A minibinder against the DNA starvation/stationary phase protection protein of the Terrabacteria group

Target sequence: MKQTELMNKYVADLAVLNVKFHNLHWNVVGENFETVHVYIEKLYDDLFLKFDEVAERIKMLGEFPKASLASYLELTTIEELDNKDYAIEETFKILQVELKTLKQMAHDIRLLADDNDDFVTVALMEDHIGAYDKEIWFIKQTLK

Starting binder sequence: MSSSSAESLRKKAAALGMFAIVQLDYPDDAREARRFAERLVETIEDRESAKAALTEFDRAVEEIRRRRQ

Co-folded model of the target and the binder:
């Protein structure tokens, strides 16, 4: 797969995951709700920043990033959540799965960028991977 | 015709619509955009109509933002 094709899929997945994390932000229930509510907000705000970074990097590489909801529909493989209450533990498990999915996506893009001597994209993906690793670790410590 | 397939497309389209809605700066604009999204999602029966609905929704959101300028 071409590097920028995978980067556009990443953009689409980030868009859908922003909403998935909003769903969890609105619908999480249980003890420590306020703390988890605020934590999830930080997460989807971080995802929006990464969404913008990846789209802008595609542009810097000389291509037009996918910039429509219809195009995101065609690219994303992320599954939506039902609109219902989610317990604290269930919420963290879902967040962890999706952060690992995002980490894998960034890792795959990094490998293609490295093959293309696109070291700026390599650095950007390494920053994303590090950020996802930190959050995966935070969640792991919480679920222990 | 698969109604569960259409329901899955409606859920995905609704999620993408919400992605645009949560980025609007004004509550009245978000409410207007949400009403558009709800009506357009109901028209979705297959992948082609899902793309058409989202394209129409993108245009509606652009018009809402333009009116603020």
């Amino acid at each position: 797969m071409k590097q920028t094709e995978l980067m556009n899929k990443y953009v689409a997945d980030l868009a859908v995951l922003n909403v998935k994390f909003h769903n969890l932000h609105w619908n999480v229930v249980g003890e420590n709700f306020e703390t988890v509510h605020v934590y999830i907000e930080k997460l989807y705000d971080d995802l929006f920043l990464k969404f913008d970074e990846v789209a802008e990097r595609i542009k810097m590489l000389g291509e037009f990033p996918k910039a429509s909801l219809a195009s995101y529909l065609e690219l994303t493989t992320i599954e939506e959540l039902d609109n219902k209450d989610y317990a604290i533990e269930e919420t963290f498990k879902i967040l962890q799965v999706e952060l690992k999915t995002l980490k894998q996506m960034a890792h795959d893009i990094r490998l293609l960028a490295d093959d293309n001597d696109d070291f700026v994209t390599v650095a950007l993906m390494e920053d994303h991977i590090g950020a996802y690793d930190k959050e995966i670790w935070f969640i792991k410590q919480t679920l222990k | 015709m698969s109604s569960s397939s259409a329901e899955s497309l409606r859920k995905k389209a609704a999620a993408l619509g919400m992605f645009a809605i949560v980025q609007l700066d004004y509550p009245d604009d978000a409410r207007e955009a949400r009403r558009f999204a709800e009506r357009l999602v109901e028209t979705i029966e297959d992948r082609e109509s899902a793309k058409a609905a989202l394209t129409e929704f993108d245009r509606a959101v652009e018009e809402i933002r333009r009116r603020r300028q």

All structures and outcomes here are computed predictions of the interface, and none has been checked by experiment.

The first variant changes binder Lys12 to Asn, Phe19 to Ile and Gln23 to Met, and is predicted to destabilize the complex severely. In the starting design, our baseline, these residues lie on helix 1. Lys12 rests against target Leu73, Thr76 and Glu80, Phe19 against target Ala15, Asn18, Val19, Phe48 and Phe51, and Gln23 against target Phe48. The variant cannot be placed reliably. Losing the aromatic ring is a plausible cause, though the mutations cannot be separated.

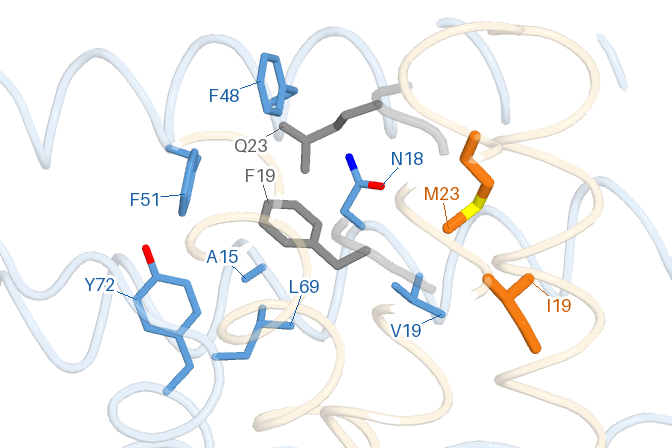
Phe19 to Ile and Gln23 to Met, overlaid on the baseline pose near target Phe48 and Phe51, with old side chains gray, new ones orange and target residues blue. The close-ups each come from a single predicted structure, whose polar contacts are dashed; the description keeps to bonds found in a majority of the models.

With binder Gln23 to Val alone, predicted binding is weaker. The contact with target Phe48 gives way to an uncertain binding position. Valine is more hydrophobic but shorter and branched near the backbone, so it may reach the ring poorly or suit the helix less well.

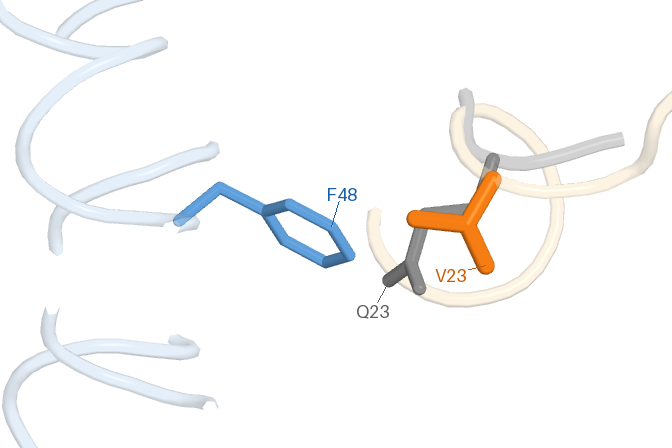
Gln23 to Val beside target Phe48.

Changing binder Ala15 to Val, Phe57 to Lys and Asp58 to Tyr is predicted to be strongly deleterious. Ala15 only grazes target Val19 and Glu80. On helix 3, Phe57 and Asp58 both touch target Leu69, and Asp58 hydrogen bonds to its backbone. No dependable pose remains, perhaps because Leu69 loses both a hydrophobic neighbor and a carboxylate partner.

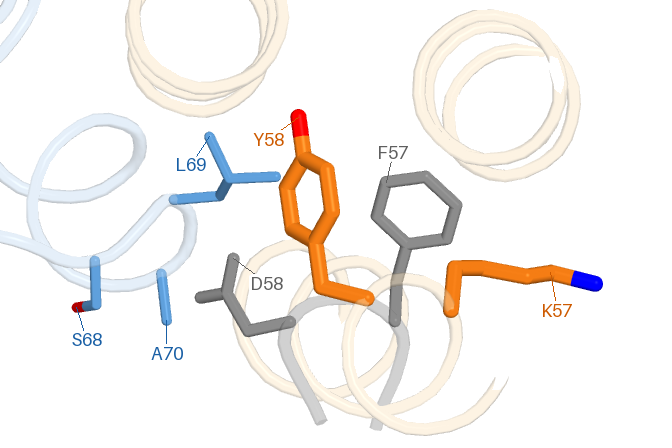
Asp58 to Tyr and Phe57 to Lys, overlaid on the baseline pose near target Ser68, Leu69 and Ala70.

The single mutation of binder Leu54 to Ser is predicted to weaken binding greatly. From helix 3, leucine covers target Leu69, Ala70 and Leu73, whereas the serine variant has no well-defined placement. A small polar side chain probably leaves this hydrophobic patch poorly buried.

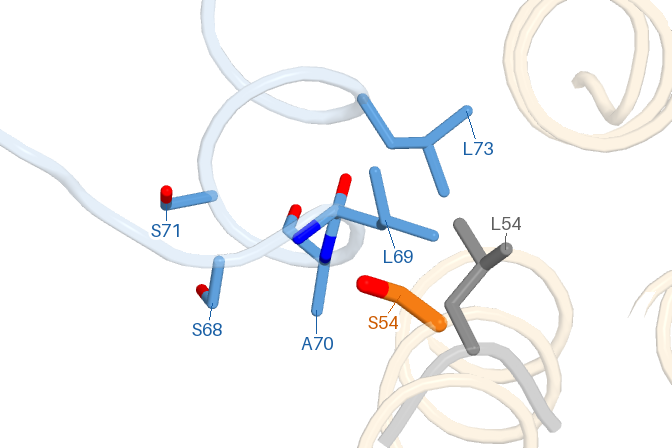
Leu54 to Ser, overlaid on the baseline pose near target Leu69, Ala70 and Leu73.

Binder Arg47 to His is predicted to stabilize the complex. On helix 3, arginine only skims target Leu73 and Glu74, while histidine lies against both and hydrogen bonds to Glu74. A compact ring seems to fit better than a long, flexible cation, even beside an acid. This variant becomes the baseline.

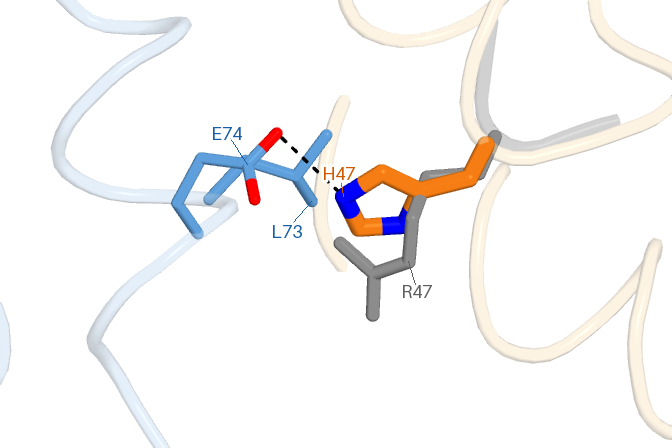
Arg47 to His beside target Leu73 and Glu74.

For binder Phe19 to Trp, Ala50 to Val and Lys51 to Arg, predicted binding is much weaker. In the baseline, Phe19 occupies the site by target Phe48 and Phe51, Ala50 brushes target Leu73, and Lys51 forms a salt bridge with target Glu74. Each replacement is chemically similar but larger, so crowding could explain why no clear pose emerges.

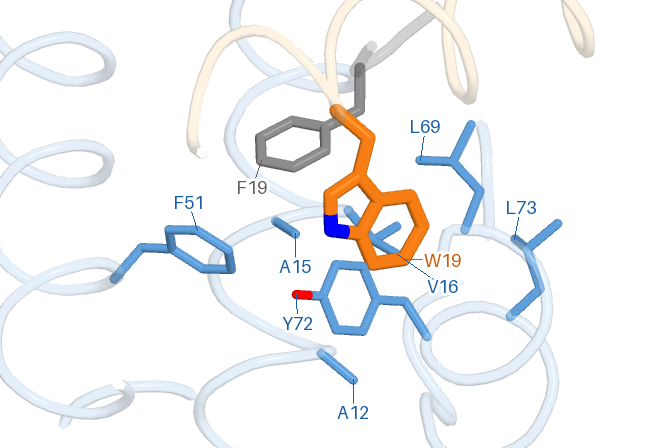
Phe19 to Trp near target Ala15, Val16 and Phe51.

Combining binder Leu9 to Ile, Ala15 to Arg and Phe57 to Tyr is predicted to be very harmful. Leu9 has only slight contact with target Leu73, and Phe57 leans on target Leu69. The variant's position is unresolved. Arginine is the most drastic change and may not fit where alanine sits near target Val19, but it is not tested alone.

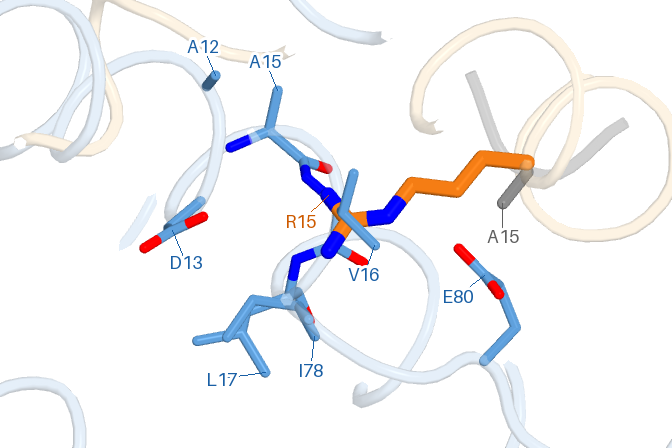
Ala15 to Arg, overlaid on the baseline pose near target Val16, Ile78 and Glu80.

Binder Lys12 to Met, Ala15 to Arg and Asp58 to Gly together are predicted to destabilize the complex greatly, and the pose is again uncertain. Besides repeating the bulky arginine, the variant alters the contact of Lys12 with target Leu73 and Thr76 and removes the carboxylate beside the backbone of target Leu69. Glycine may also loosen helix 3.

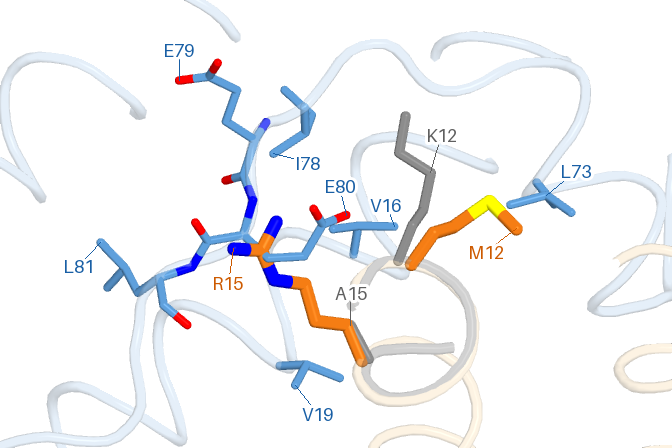
Ala15 to Arg and Lys12 to Met, overlaid on the baseline pose near target Val19, Leu73 and Glu80.

Mutating binder Ala15 to Gly, Leu16 to Arg and Ala20 to Glu is predicted to weaken binding sharply. Leu16 nestles among target Val16, Leu69, Tyr72 and Leu73, and Ala20 sits at the edge of target Leu69. Bringing charges into this largely nonpolar area would be costly, which may be why the variant finds no reliable placement.

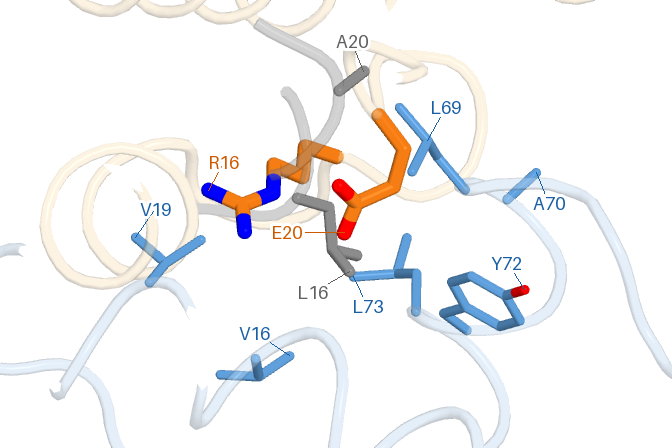
Leu16 to Arg and Ala20 to Glu, overlaid on the baseline pose near target Val16, Leu69, Tyr72 and Leu73.

Binder Val22 to Leu is predicted to be beneficial. Both side chains meet target His22 and Trp26 from helix 1, but leucine may cover the rings more fully and generally favors helices. The gain comes even though binder Met18 loses touch with target Trp26, and binder His47 loses its packing and hydrogen bond with target Glu74. Leu22 joins the baseline.

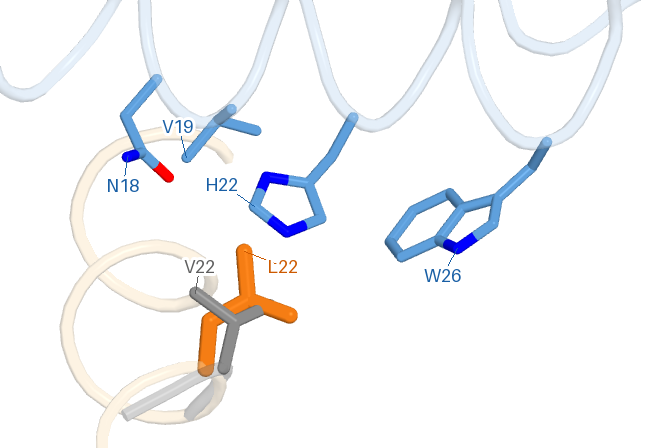
Val22 to Leu beside target His22 and Trp26.

With binder Leu16 to Phe, Gln23 to Glu and Lys51 to Tyr, predicted binding is far weaker, and no trustworthy pose results. Phenylalanine may overfill the site by target Val16 and Tyr72, glutamate brings a charge to the contact with target Phe48, and tyrosine replaces the lysine lying along target Ala70 and Glu74. Any of these could contribute.

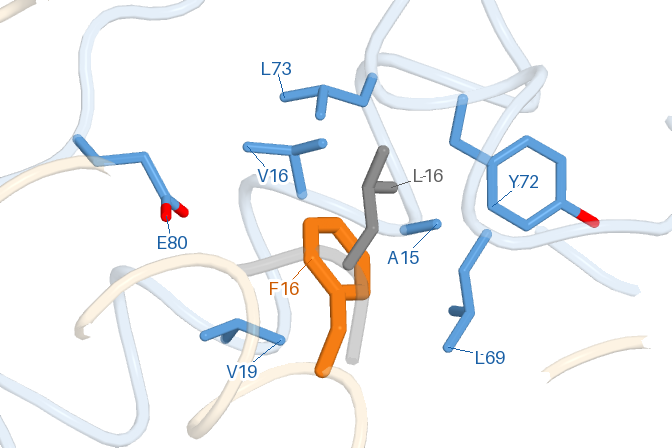
Leu16 to Phe near target Val16, Leu69, Tyr72 and Leu73.

Changing binder Met18 to Glu, Asp28 to Glu and Asp58 to Glu is predicted to strengthen binding. Glu18 keeps the contact with target Val19, while position 28, on helix 2, stays clear of the target. The longer Glu58 retains the packing and backbone hydrogen bond with target Leu69 and also reaches target Ser68. Binder His47 regains contact with target Glu74. No mutation can be credited individually, and all three enter the baseline.

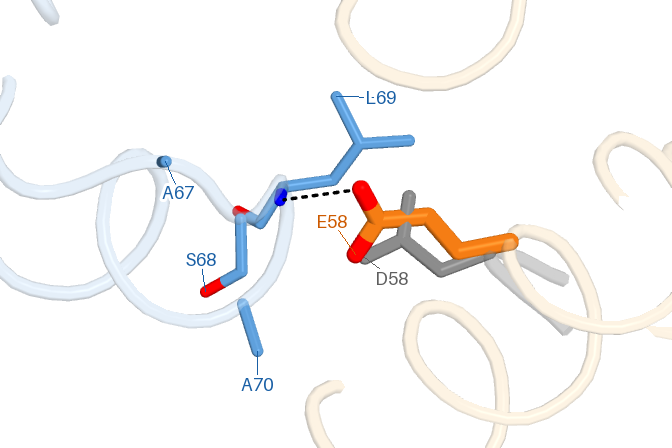
Asp58 to Glu beside target Ser68 and Leu69.

Binder Lys11 to Glu is predicted to be deleterious. From helix 1, lysine makes a salt bridge with target Asp82. Glutamate gives that up and puts a negative charge near target Glu80, so this acidic loop appears to prefer a cation.

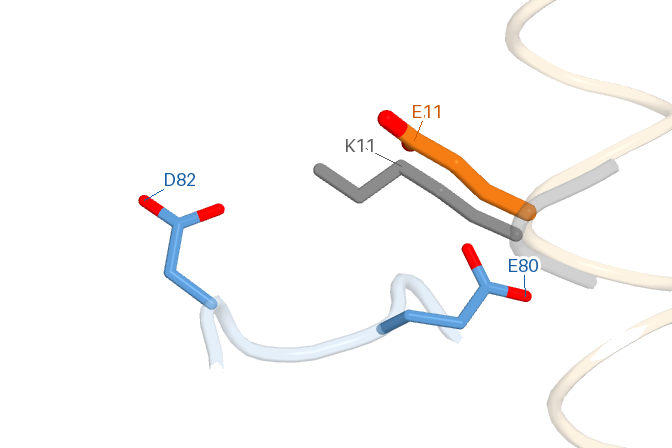
Lys11 to Glu near target Glu80 and Asp82.

Predicted binding is weaker with binder Arg65 to Tyr. Neither residue makes lasting contact with the target from this spot on helix 3, so the contacts do not explain the loss.

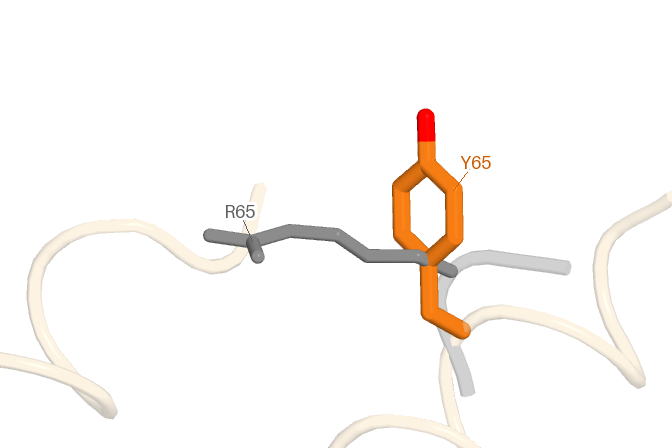
Arg65 to Tyr, with no target residue close enough to be drawn.

Binder Gln23 to Asn is predicted to be harmful. The amide remains, but with one methylene fewer it only grazes target Phe48. Together with the valine result, this suggests that length matters here.

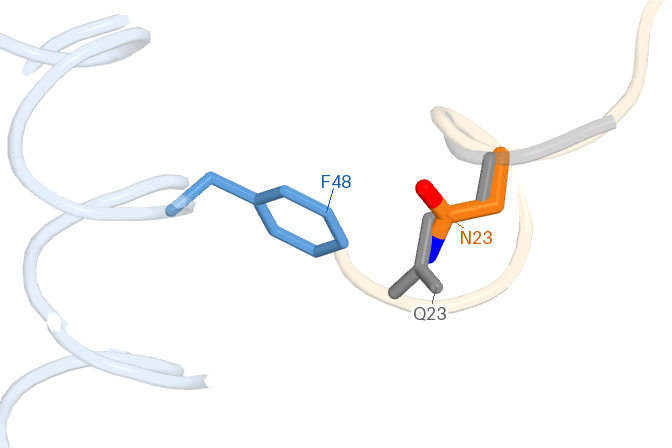
Gln23 to Asn beside target Phe48.

The combination of binder Ser8 to Arg, Gly17 to Ala and His47 to Phe is predicted to be helpful. Arg8 gains a faint contact with target Glu80, and Ala17, like glycine, brushes target Leu69 but may steady helix 1. Phe47 keeps the packing against target Leu73 and Glu74 while giving up the hydrogen bond to Glu74 that histidine makes in the current baseline. That bond therefore seems dispensable, although the source of the gain is unresolved. All three mutations are carried forward.

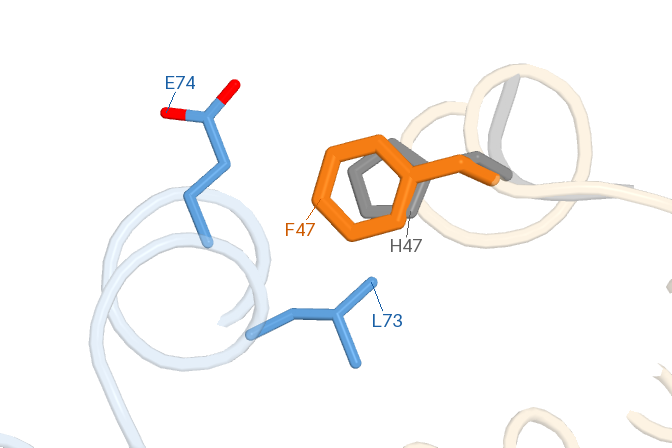
His47 to Phe beside target Leu73 and Glu74.

Together, binder Ser5 to Glu, Pro27 to Glu and Lys51 to Leu are predicted to be neutral. Positions 5 and 27 have no persistent target contact before or after. Leu51 loses the salt bridge with target Glu74 but still touches it and target Ala70, and adds target Leu73. Extra hydrophobic contact may offset the lost charge pair. The baseline is unchanged.

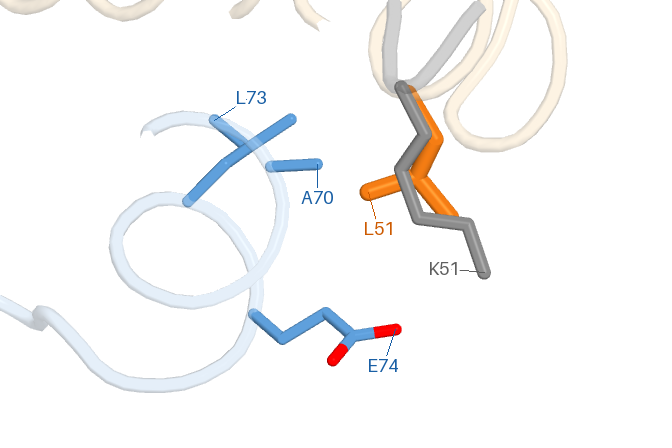
Lys51 to Leu beside target Ala70, Leu73 and Glu74.

Binder Ala17 to Gln, Leu22 to Glu and Gln23 to Glu are predicted to destabilize the complex severely, leaving its arrangement uncertain. The glutamates replace neutral side chains that meet target His22, Trp26 and Phe48, and burying acids against this aromatic surface is probably unfavorable. Gln17 also adds bulk near target Leu69.

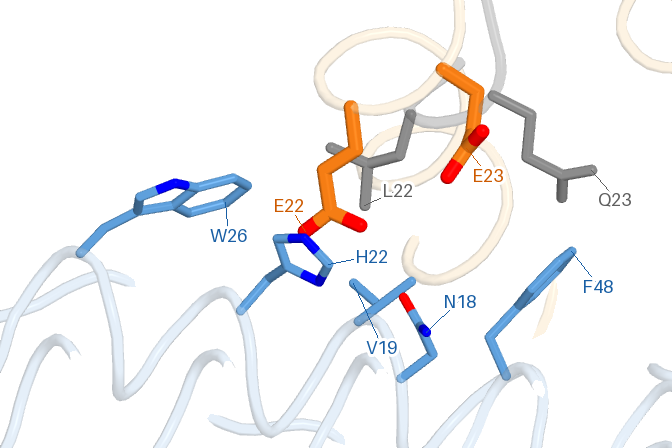
Leu22 to Glu and Gln23 to Glu, overlaid on the baseline pose near target His22, Trp26 and Phe48.

With binder Lys11 to Asn, Leu16 to Tyr and Ala20 to Gly, predicted binding is much weaker, and the binder cannot be positioned with confidence. Asparagine cannot form the salt bridge with target Asp82, tyrosine may be too large and polar for the site by target Leu69 and Tyr72, and glycine may loosen helix 1.

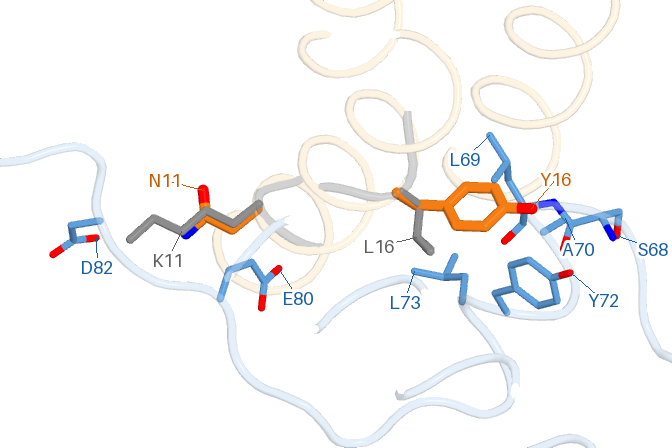
Leu16 to Tyr and Lys11 to Asn, overlaid on the baseline pose near target Leu69, Tyr72 and Asp82.

The best design overall carries Ser8 to Arg, Gly17 to Ala, Met18 to Glu, Val22 to Leu, Asp28 to Glu, Arg47 to Phe and Asp58 to Glu. Its predicted binding is much stronger than that of the starting design, and its interface is modelled with confidence.

Final binder sequence: MSSSSAERLRKKAAALAEFAILQLDYPEDAREARRFAERLVETIEDFESAKAALTEFERAVEEIRRRRQ

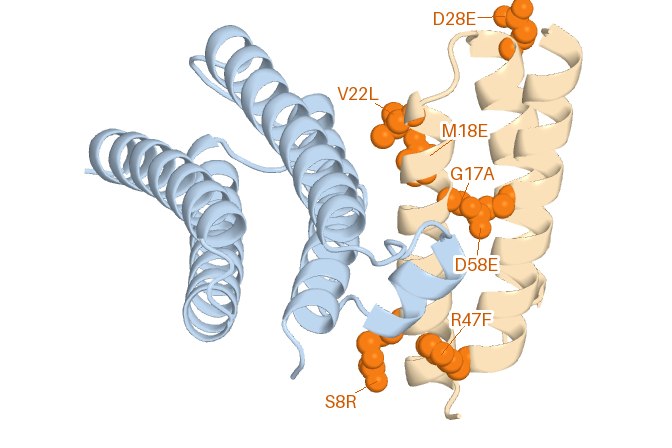
The final complex, with the target pale blue, the binder pale orange and side chains that differ from the start as orange spheres.

The predictions favor a closely fitted hydrophobic core on binder helices 1 and 3. Single mutations support Leu54 over target Leu69, Ala70 and Leu73, Leu22 against target His22 and Trp26, and a side chain with the reach of Gln23 at target Phe48. Binder Leu16, Phe19 and Phe57 also appear worth keeping, as does the small Ala15, although they were changed only in combinations.

Around that core, the predictions favor binder Lys11 opposite target Asp82, a ring at binder position 47 against target Leu73 and Glu74, and a carboxylate at binder position 58 for the backbone of target Leu69. Binder position 51 seems to accept either lysine or leucine. They disfavor an acid at binder position 11, shorter side chains at 23 and a small polar residue at 54 and, less certainly, added charge or bulk at 15, 16 and 19 or acids at 22 and 23.